# A nanobody against an actinomycete response regulator

The binder covers a surface where the target's N-terminal loop lies beside two helix ends and the C-terminal tail. The loop is rich in polar and charged residues, while the neighbouring segments present several leucines. The target is a response regulator transcription factor from Actinomycetes, possibly just one domain of it, and the binder is a 126-residue nanobody (VHH).

Target sequence: MSSREELTDRELSILRALQGPATQREIGAALFLSINTVKAYNKSLYRKLGVASRHDAVTAARELGLI

Starting nanobody: QVQLVESGGGLVQAGGSLRLSCAVSGRTFRRISVGWFRQAPGKEREFVAGIGILPGRTYVADSAKGRFTISRDNAKNSVYLQMDSLKPEDTALYYCAADTGINLRVSTRESDYNYWGQGTQVTVSS

The two are predicted to dock like this:
């Protein structure tokens, strides 16, 4: 079924942070989120992008001009 | 700013095949989702097939499922609609259209496509 799906602003914030060397815990600290919340956002953005790794998420996002 | 040019239409007997091409220029092709729409005389334009910006993101309308296949070639900035087992009911003007919004899936809604080609005629005789 056709639909429209985009990353939320929070998912984009997490994705931008994934470009650098920060761990999930460090990303949470910088964004005032728990580590479990960061993991949930990662799961959501990976599903939306159709990827299974941080490297592939960042690669896909750069190719699409999201970051 | 984005231009689309369709080609490959023509006259074919029922049961035959055609491959339509949509050449896209003007902006970064890999960030563009492309849809094929068709309009028969006296009917509203309808979605046929679309291909998204992420790998494996394709969608084919029920009327064409199993008969039409959509693909893209990023090196040639082109999208293809392979139409097999053609029927007289497939007779229509076929348009390719671009959705330059970042949609991680594929839209069937005409209003989500912001650039349009001029169309290529497909005529299927019985």
């Amino acid at each position: 079924m056709s639909s429209r799906e985009e990353l939320t602003d929070r998912e984009l914030s997490i994705l931008r942070a994934l470009q650098g060397p920060a761990t999930q815990r460090e990303i949470g600290a910088a964004l005032f989120l728990s580590i479990n919340t960061v993991k949930a956002y990662n799961k959501s953005l990976y599903r939306k992008l159709g990827v299974a790794s941080r490297h592939d998420a960042v690669t896909a996002a750069r190719e699409l001009g999201l970051i | 700013q984005v231009q689309l040019v369709e080609s490959g239409g023509g006259l074919v007997q029922a049961g035959g095949s055609l491959r339509l091409s949509c050449a896209v220029s003007g902006r970064t092709f890999r960030r563009i989702s492309v849809g094929w729409f068709r309009q028969a005389p006296g009917k509203e334009r309808e979605f046929v097939a679309g291909i998204g910006i992420l790998p494996g993101r394709t969608y084919v309308a029920d009327s064409a499922k199993g008969r039409f296949t959509i693909s893209r070639d990023n090196a040639k900035n082109s999208v293809y609609l392979q139409m097999d087992s053609l029927k007289p009911e497939d007779t229509a003007l076929y348009y390719c259209a671009a959705d330059t919004g970042i949609n991680l899936r594929v839209s069937t809604r005409e209003s989500d496509y912001n650039y349009w080609g001029q169309g290529t005629q497909v005529t299927v005789s019985s």

All structures and outcomes here come from a structure prediction model, so real binding may differ. Residues are numbered sequentially along each chain, not by an antibody scheme. Each round changes the template, meaning the best design so far, and is compared with it.

At the start, the nanobody's CDR3 runs along the target's N-terminal loop, while CDR1 and CDR2 meet the helices.

## Round 1: position 99

Changing aspartate 99 to asparagine in CDR3 makes the design rank far worse. Asp99 forms a salt bridge with target Arg4, and with Asn99 the model cannot place the nanobody reliably. Asparagine is similar in shape but neutral, which suggests that the charge is what matters.

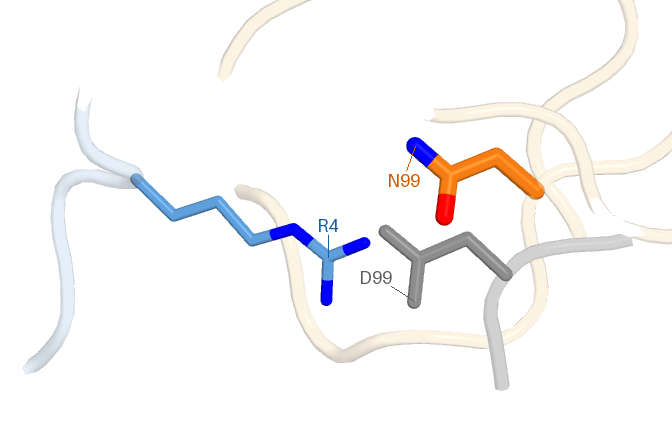
Aspartate 99 to asparagine beside target Arg4, with the old side chain gray, the new one orange and target residues blue. In every panel, a dashed line is a polar contact in that particular model; a bond that most other predictions lack is treated as absent in the text.

## Round 2: positions 31, 53, 59 and 104

With arginine 31 to leucine, isoleucine 53 to valine, tyrosine 59 to histidine and leucine 104 to isoleucine, the modelled interface deteriorates sharply. In the template, Arg31 hydrogen-bonds to the backbone of target Glu63 and, like Ile53, touches target Leu64. Tyr59 rests on the target's first residues, and Leu104 lies against its Glu5 to Leu7, Lys48 and Leu49. The variant has no dependable pose, and no single change can be blamed.

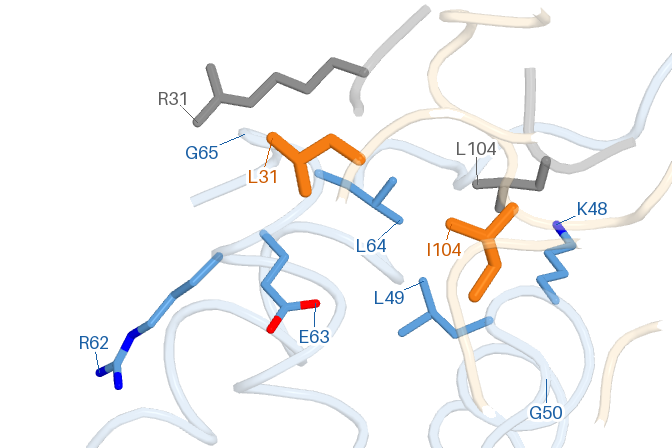
Leucine 104 to isoleucine and arginine 31 to leucine, with target Lys48 to Gly50 and Arg62 to Gly65.

## Round 3: position 31

Arginine 31 to aspartate, in CDR1, ranks much lower. The bond from Arg31 to target Glu63 sits at a helix end, where exposed carbonyls generally welcome a positive hydrogen-bond donor. Short, acidic aspartate cannot play that part and may be repelled by Glu63, which could explain why the pose becomes uncertain.

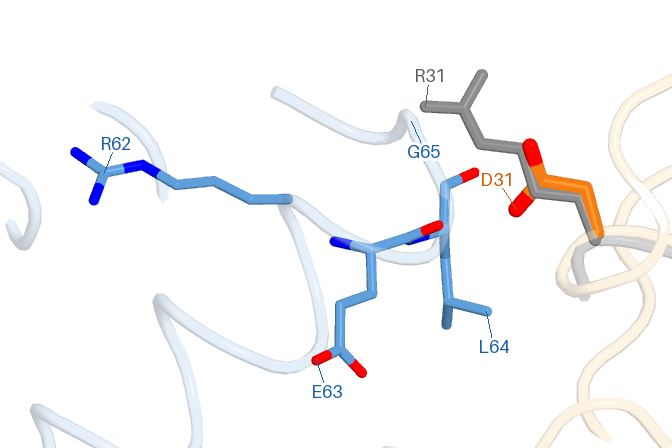
Arginine 31 to aspartate, laid onto the template's pose, near target Arg62 to Gly65.

## Round 4: positions 54, 104, 105 and 109

The modelled interface improves with leucine 54 to isoleucine, leucine 104 to phenylalanine, arginine 105 to lysine and arginine 109 to phenylalanine. Phe104 keeps the backbone bond to target Glu5 and the packing of Leu104, and also reaches target Leu66. Phe109 lies against target Met1 and Ser2, whereas Arg109 only grazed target Arg4.

There are losses too. Ile54 retains target Leu49 but not Leu64, and Lys105 stays against target Ser3 and Glu5 without arginine's hydrogen bond to Ser3. Tyr59 leaves target Ser2, and Val106 loses its backbone bond to target Ser3. The added aromatic packing may outweigh these, though no change is isolated. All four enter the template.

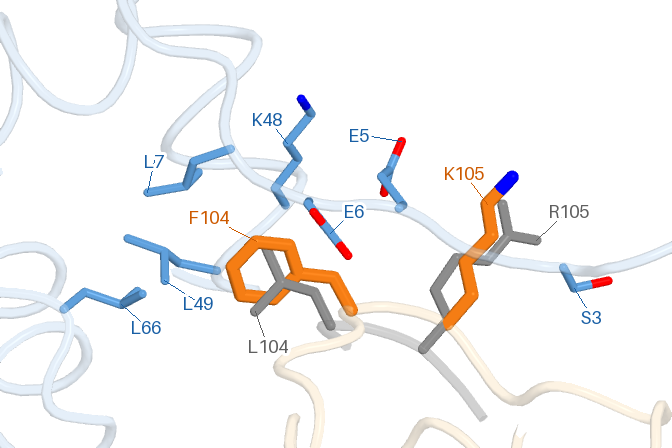
Leucine 104 to phenylalanine and arginine 105 to lysine, with target Ser3, Glu5 to Leu7, Lys48, Leu49 and Leu66.

## Round 5: positions 54, 102, 103 and 112

Isoleucine 54 to arginine, isoleucine 102 to asparagine, asparagine 103 to leucine and aspartate 112 to glycine together rank far lower. Polar side chains replace the isoleucines that touch target Leu49 and Leu66, and leucine lacks the amide with which Asn103 can bond to the backbone of target Ser3 and Glu5. Asp112 only brushes target Arg4 in this template. Any of these changes could contribute to the lack of a settled pose.

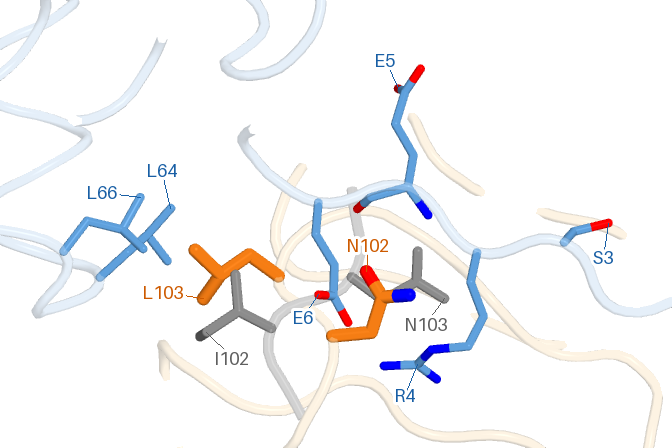
Asparagine 103 to leucine and isoleucine 102 to asparagine, laid onto the template's pose, with target Ser3 to Glu6, Leu64 and Leu66.

## Round 6: positions 54, 103, 104 and 105

Combining isoleucine 54 to leucine, asparagine 103 to serine, phenylalanine 104 to leucine and lysine 105 to arginine gives a much worse ranking. Three of these restore starting residues, yet the model finds no reliable placement. Serine may be too short for Asn103's bonds to the target backbone, and the ring that reaches target Leu66 is also gone.

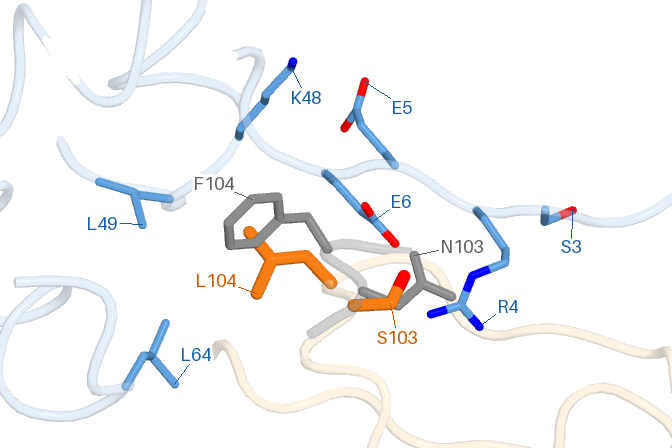
Phenylalanine 104 to leucine and asparagine 103 to serine, laid onto the template's pose, with target Ser3 to Glu6, Lys48, Leu49 and Leu64.

## Round 7: position 31

After arginine 31 to tryptophan, the modelled interface deteriorates badly. Tryptophan could in principle cover target Leu64, but it is rigid and uncharged, and no clear pose emerges. Together with the aspartate result, this suggests that the helix end at target Glu63 prefers a long, flexible, positive side chain.

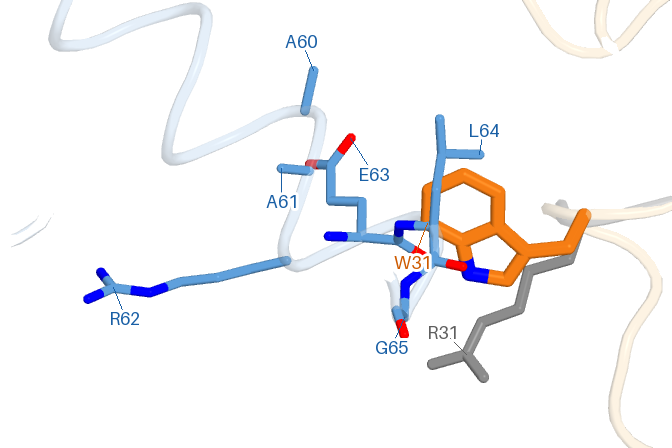
Arginine 31 to tryptophan, laid onto the template's pose, beside target Ala60 to Gly65.

## Round 8: position 101

Glycine 101 to lysine, in CDR3, ranks higher. Gly101 hardly meets target Arg4, and Lys101 brings a positive charge close to it, which is normally unfavorable. The contacts therefore do not explain the gain. Lys101 is carried forward.

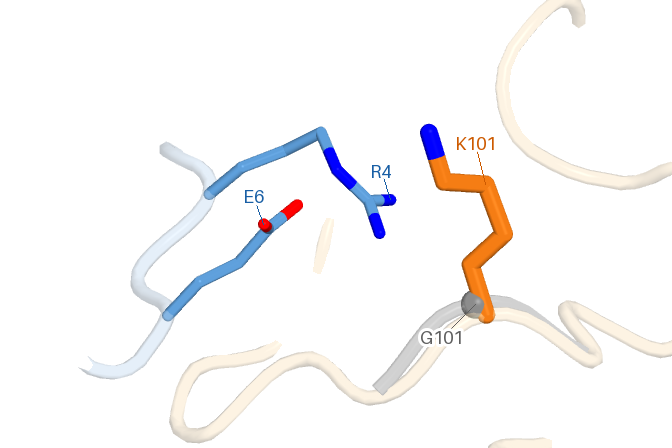
Glycine 101 to lysine, with target Arg4 and Glu6.

## Round 9: position 54

The design ranks far worse with isoleucine 54 to tryptophan in CDR2. Ile54 makes a compact hydrophobic contact with target Leu49, whereas the Trp54 variant cannot be positioned with confidence. The large indole ring may not fit against this helix end.

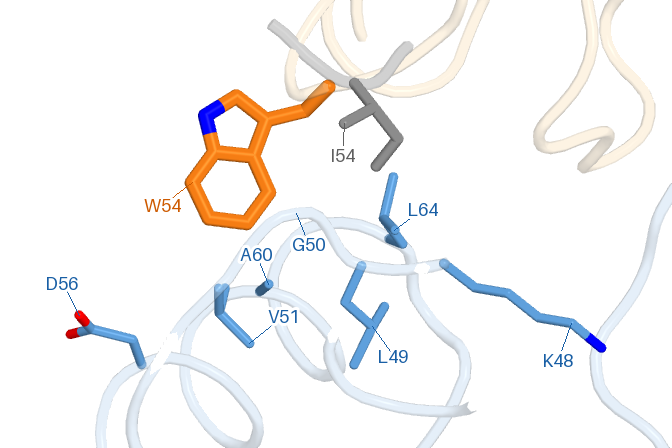
Isoleucine 54 to tryptophan, with target Lys48 to Val51, Asp56, Ala60 and Leu64.

## Round 10: position 112

Aspartate 112 to lysine, in CDR3, sends the design much lower in the ranking. Asp112 has only a glancing contact with target Arg4 here, although they form a salt bridge in the starting design. Reversing the charge may turn attraction into repulsion, and the pose is no longer well defined.

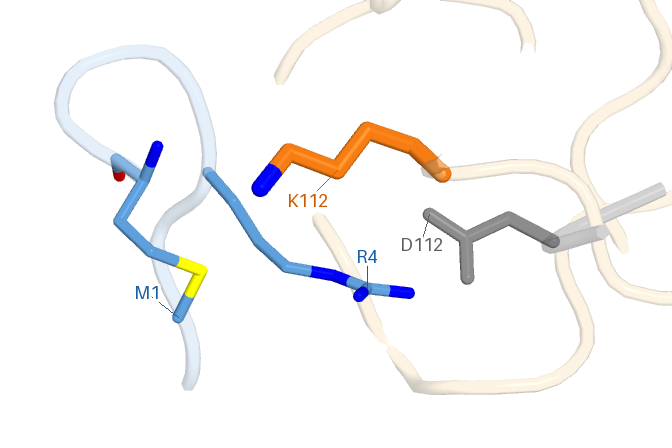
Aspartate 112 to lysine, near target Met1 and Arg4.

## Round 11: position 103

With asparagine 103 to proline, the modelled interface deteriorates severely. Asn103 lies against target Arg4 and hydrogen-bonds to the backbone of target Glu5. Proline has no hydrogen-bond donor and constrains the loop just before Phe104, so either effect could account for the unresolved pose.

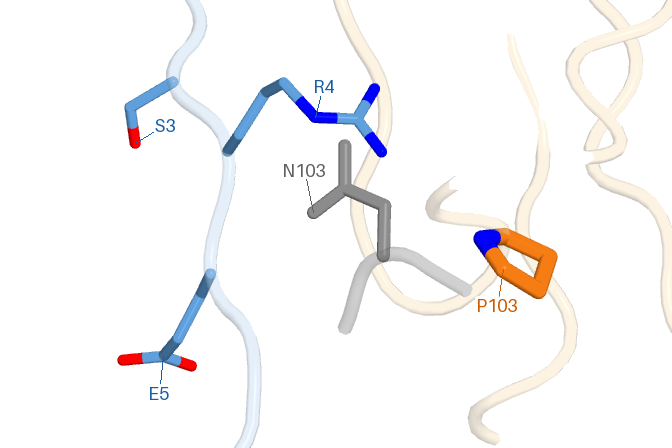
Asparagine 103 to proline, laid onto the template's pose, beside target Ser3 to Glu5.

## Round 12: positions 54, 103, 104 and 109

A variant with isoleucine 54 to leucine, asparagine 103 to serine, phenylalanine 104 to leucine and phenylalanine 109 to arginine ranks far below the template. Phe109 only skims target Ser2 at this stage, while Ile54, Asn103 and Phe104 all make closer contacts. As in round 6, serine at 103 accompanies restored starting residues and an uncertain pose. That casts suspicion on the serine without isolating it.

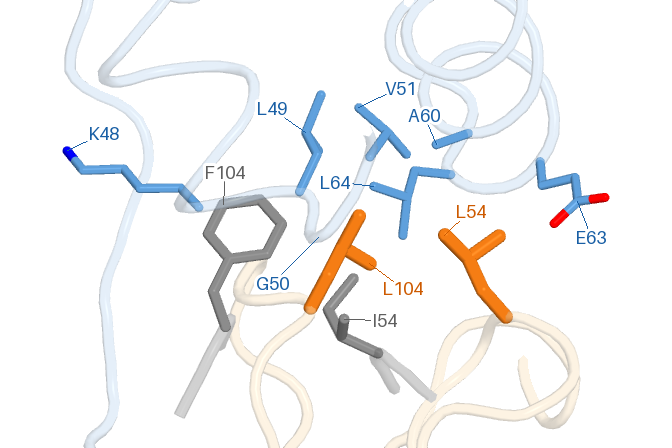
Phenylalanine 104 to leucine and isoleucine 54 to leucine, with target Lys48 to Val51, Ala60, Glu63 and Leu64.

## Round 13: position 53

Isoleucine 53 to valine, in CDR2, improves the modelled interface. Valine is one methylene smaller and still touches target Leu64, which now also meets the nanobody's Arg30 and Ile102. The trimmed side chain may let these neighbours close in. Val53 joins the template, and its result here suggests that the other changes drove the drop in round 2, albeit on a different template.

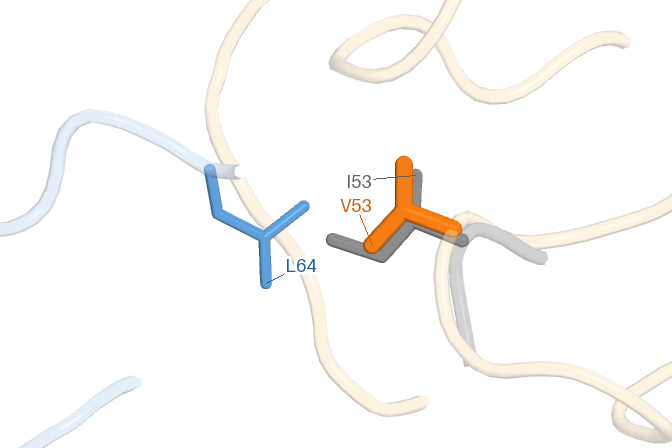
Isoleucine 53 to valine, against target Leu64.

## Round 14: position 101

Changing lysine 101 to asparagine ranks much worse. In this template the backbone of Lys101 hydrogen-bonds to target Arg4. Asparagine could in principle do the same, so the contacts leave the loss of a trustworthy pose unexplained.

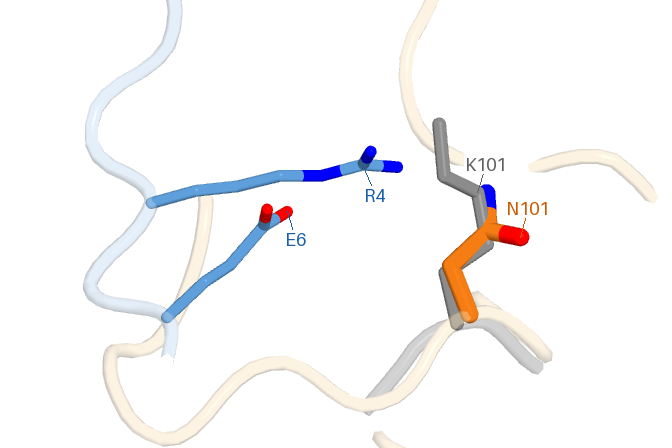
Lysine 101 to asparagine, with target Arg4 and Glu6.

## Round 15: positions 57, 101, 104 and 107

Arginine 57 to threonine, lysine 101 to arginine, phenylalanine 104 to leucine and serine 107 to threonine give a far lower ranking. Arg57 in CDR2 hydrogen-bonds to the backbone of target Arg47 and Lys48, while Thr57 makes no lasting contact. Leu104 keeps the bond to target Glu5 but falls short of target Leu49 and Leu66. Arg101 retains the backbone bond to target Arg4 while putting a like charge nearby, and position 107 stays marginal.

Arg30 also leaves target Leu64, and Asp112 leaves target Arg4. The losses at 57 and 104 are plausible causes, but cannot be separated from the rest.

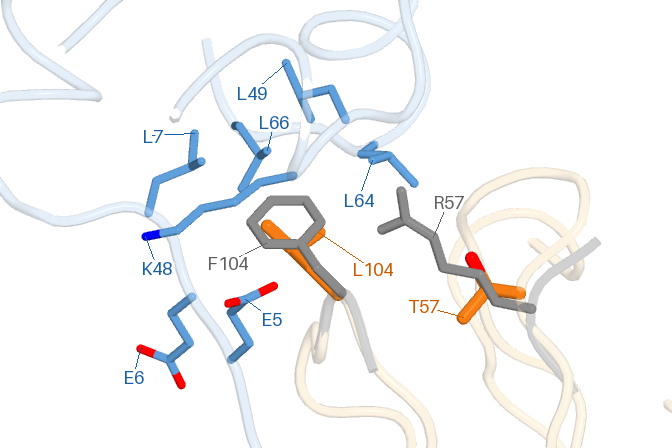
Phenylalanine 104 to leucine and arginine 57 to threonine, with target Glu5 to Leu7, Lys48, Leu49, Leu64 and Leu66.

## Round 16: positions 99, 102, 109 and 112

The modelled interface deteriorates greatly with aspartate 99 to leucine, isoleucine 102 to phenylalanine, phenylalanine 109 to histidine and aspartate 112 to asparagine. Both acids beside target Arg4 disappear, and the side chains against target Leu64, Leu66, Met1 and Ser2 are altered. The model settles on no pose. Given round 1, losing the Asp99 salt bridge might be enough by itself.

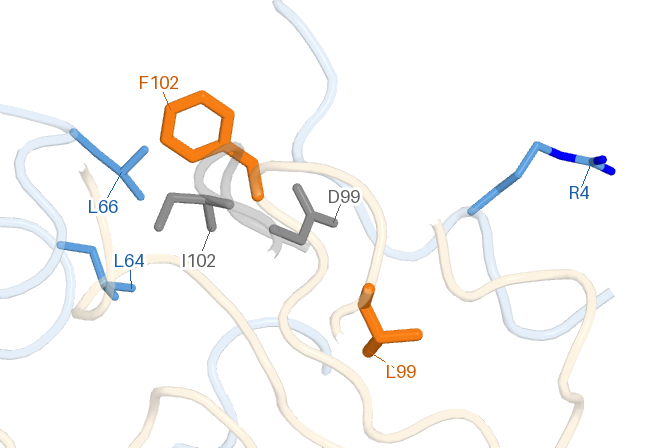
Isoleucine 102 to phenylalanine and aspartate 99 to leucine, with target Arg4, Leu64 and Leu66.

## Round 17: positions 53, 104, 105 and 109

Valine 53 to proline, phenylalanine 104 to leucine, lysine 105 to leucine and phenylalanine 109 to aspartate rank far worse as a set. Proline may distort CDR2 beside target Leu64, both aromatic contacts go, and position 105 loses its positive charge next to target Glu5. Without a credible pose, their separate effects are unknown.

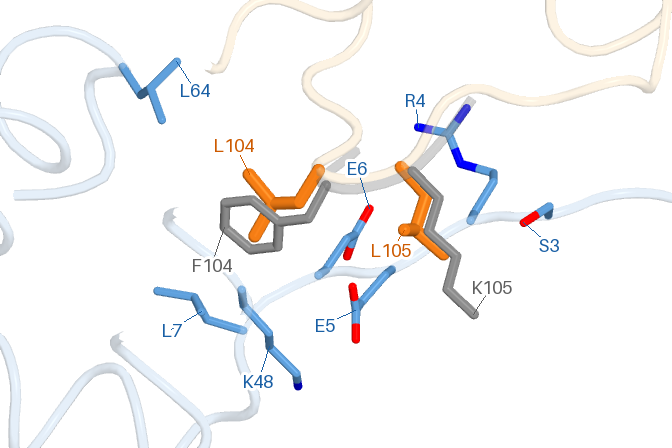
Phenylalanine 104 to leucine and lysine 105 to leucine, with target Ser3 to Leu7, Lys48 and Leu64.

## The resulting design

The best design is the template from round 13, which ranks far higher than the start and has a confidently predicted interface. It carries Val53, Ile54, Lys101, Phe104, Lys105 and Phe109.

Final nanobody: QVQLVESGGGLVQAGGSLRLSCAVSGRTFRRISVGWFRQAPGKEREFVAGIGVIPGRTYVADSAKGRFTISRDNAKNSVYLQMDSLKPEDTALYYCAADTKINFKVSTFESDYNYWGQGTQVTVSS

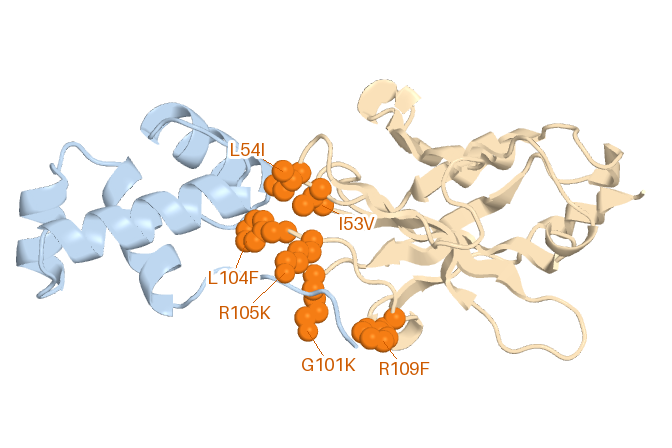
The whole final complex, with the target pale blue, the nanobody pale orange and the side chains that differ from the start as orange spheres.

## What this target wants from a binder

Along the target's N-terminal loop, the predictions favor a CDR3 with Asp99 and Asp112 beside target Arg4, and with Asn103 and the main chain of residue 104 bonding to the target backbone. Lysine is preferred to glycine or asparagine at 101, for unclear reasons.

Over target Leu49, Leu64 and Leu66, they favor compact aliphatic residues at 53, 54 and 102, with phenylalanine at 104 spanning the loop and the leucines. Phe109 covers target Met1 and Ser2. The evidence for both phenylalanines, Ile102 and Lys105 comes only from combined changes.

At the helix ends, the favored design uses arginines: Arg31 bonds to the backbone of target Glu63, Arg30 forms a salt bridge with its side chain, and Arg57 bonds to the backbone of target Arg47 and Lys48. Only Arg31 is tested alone.

The predictions argue against neutralizing Asp99, reversing the charge at 112, replacing Arg31, and placing tryptophan at 54 or proline at 103.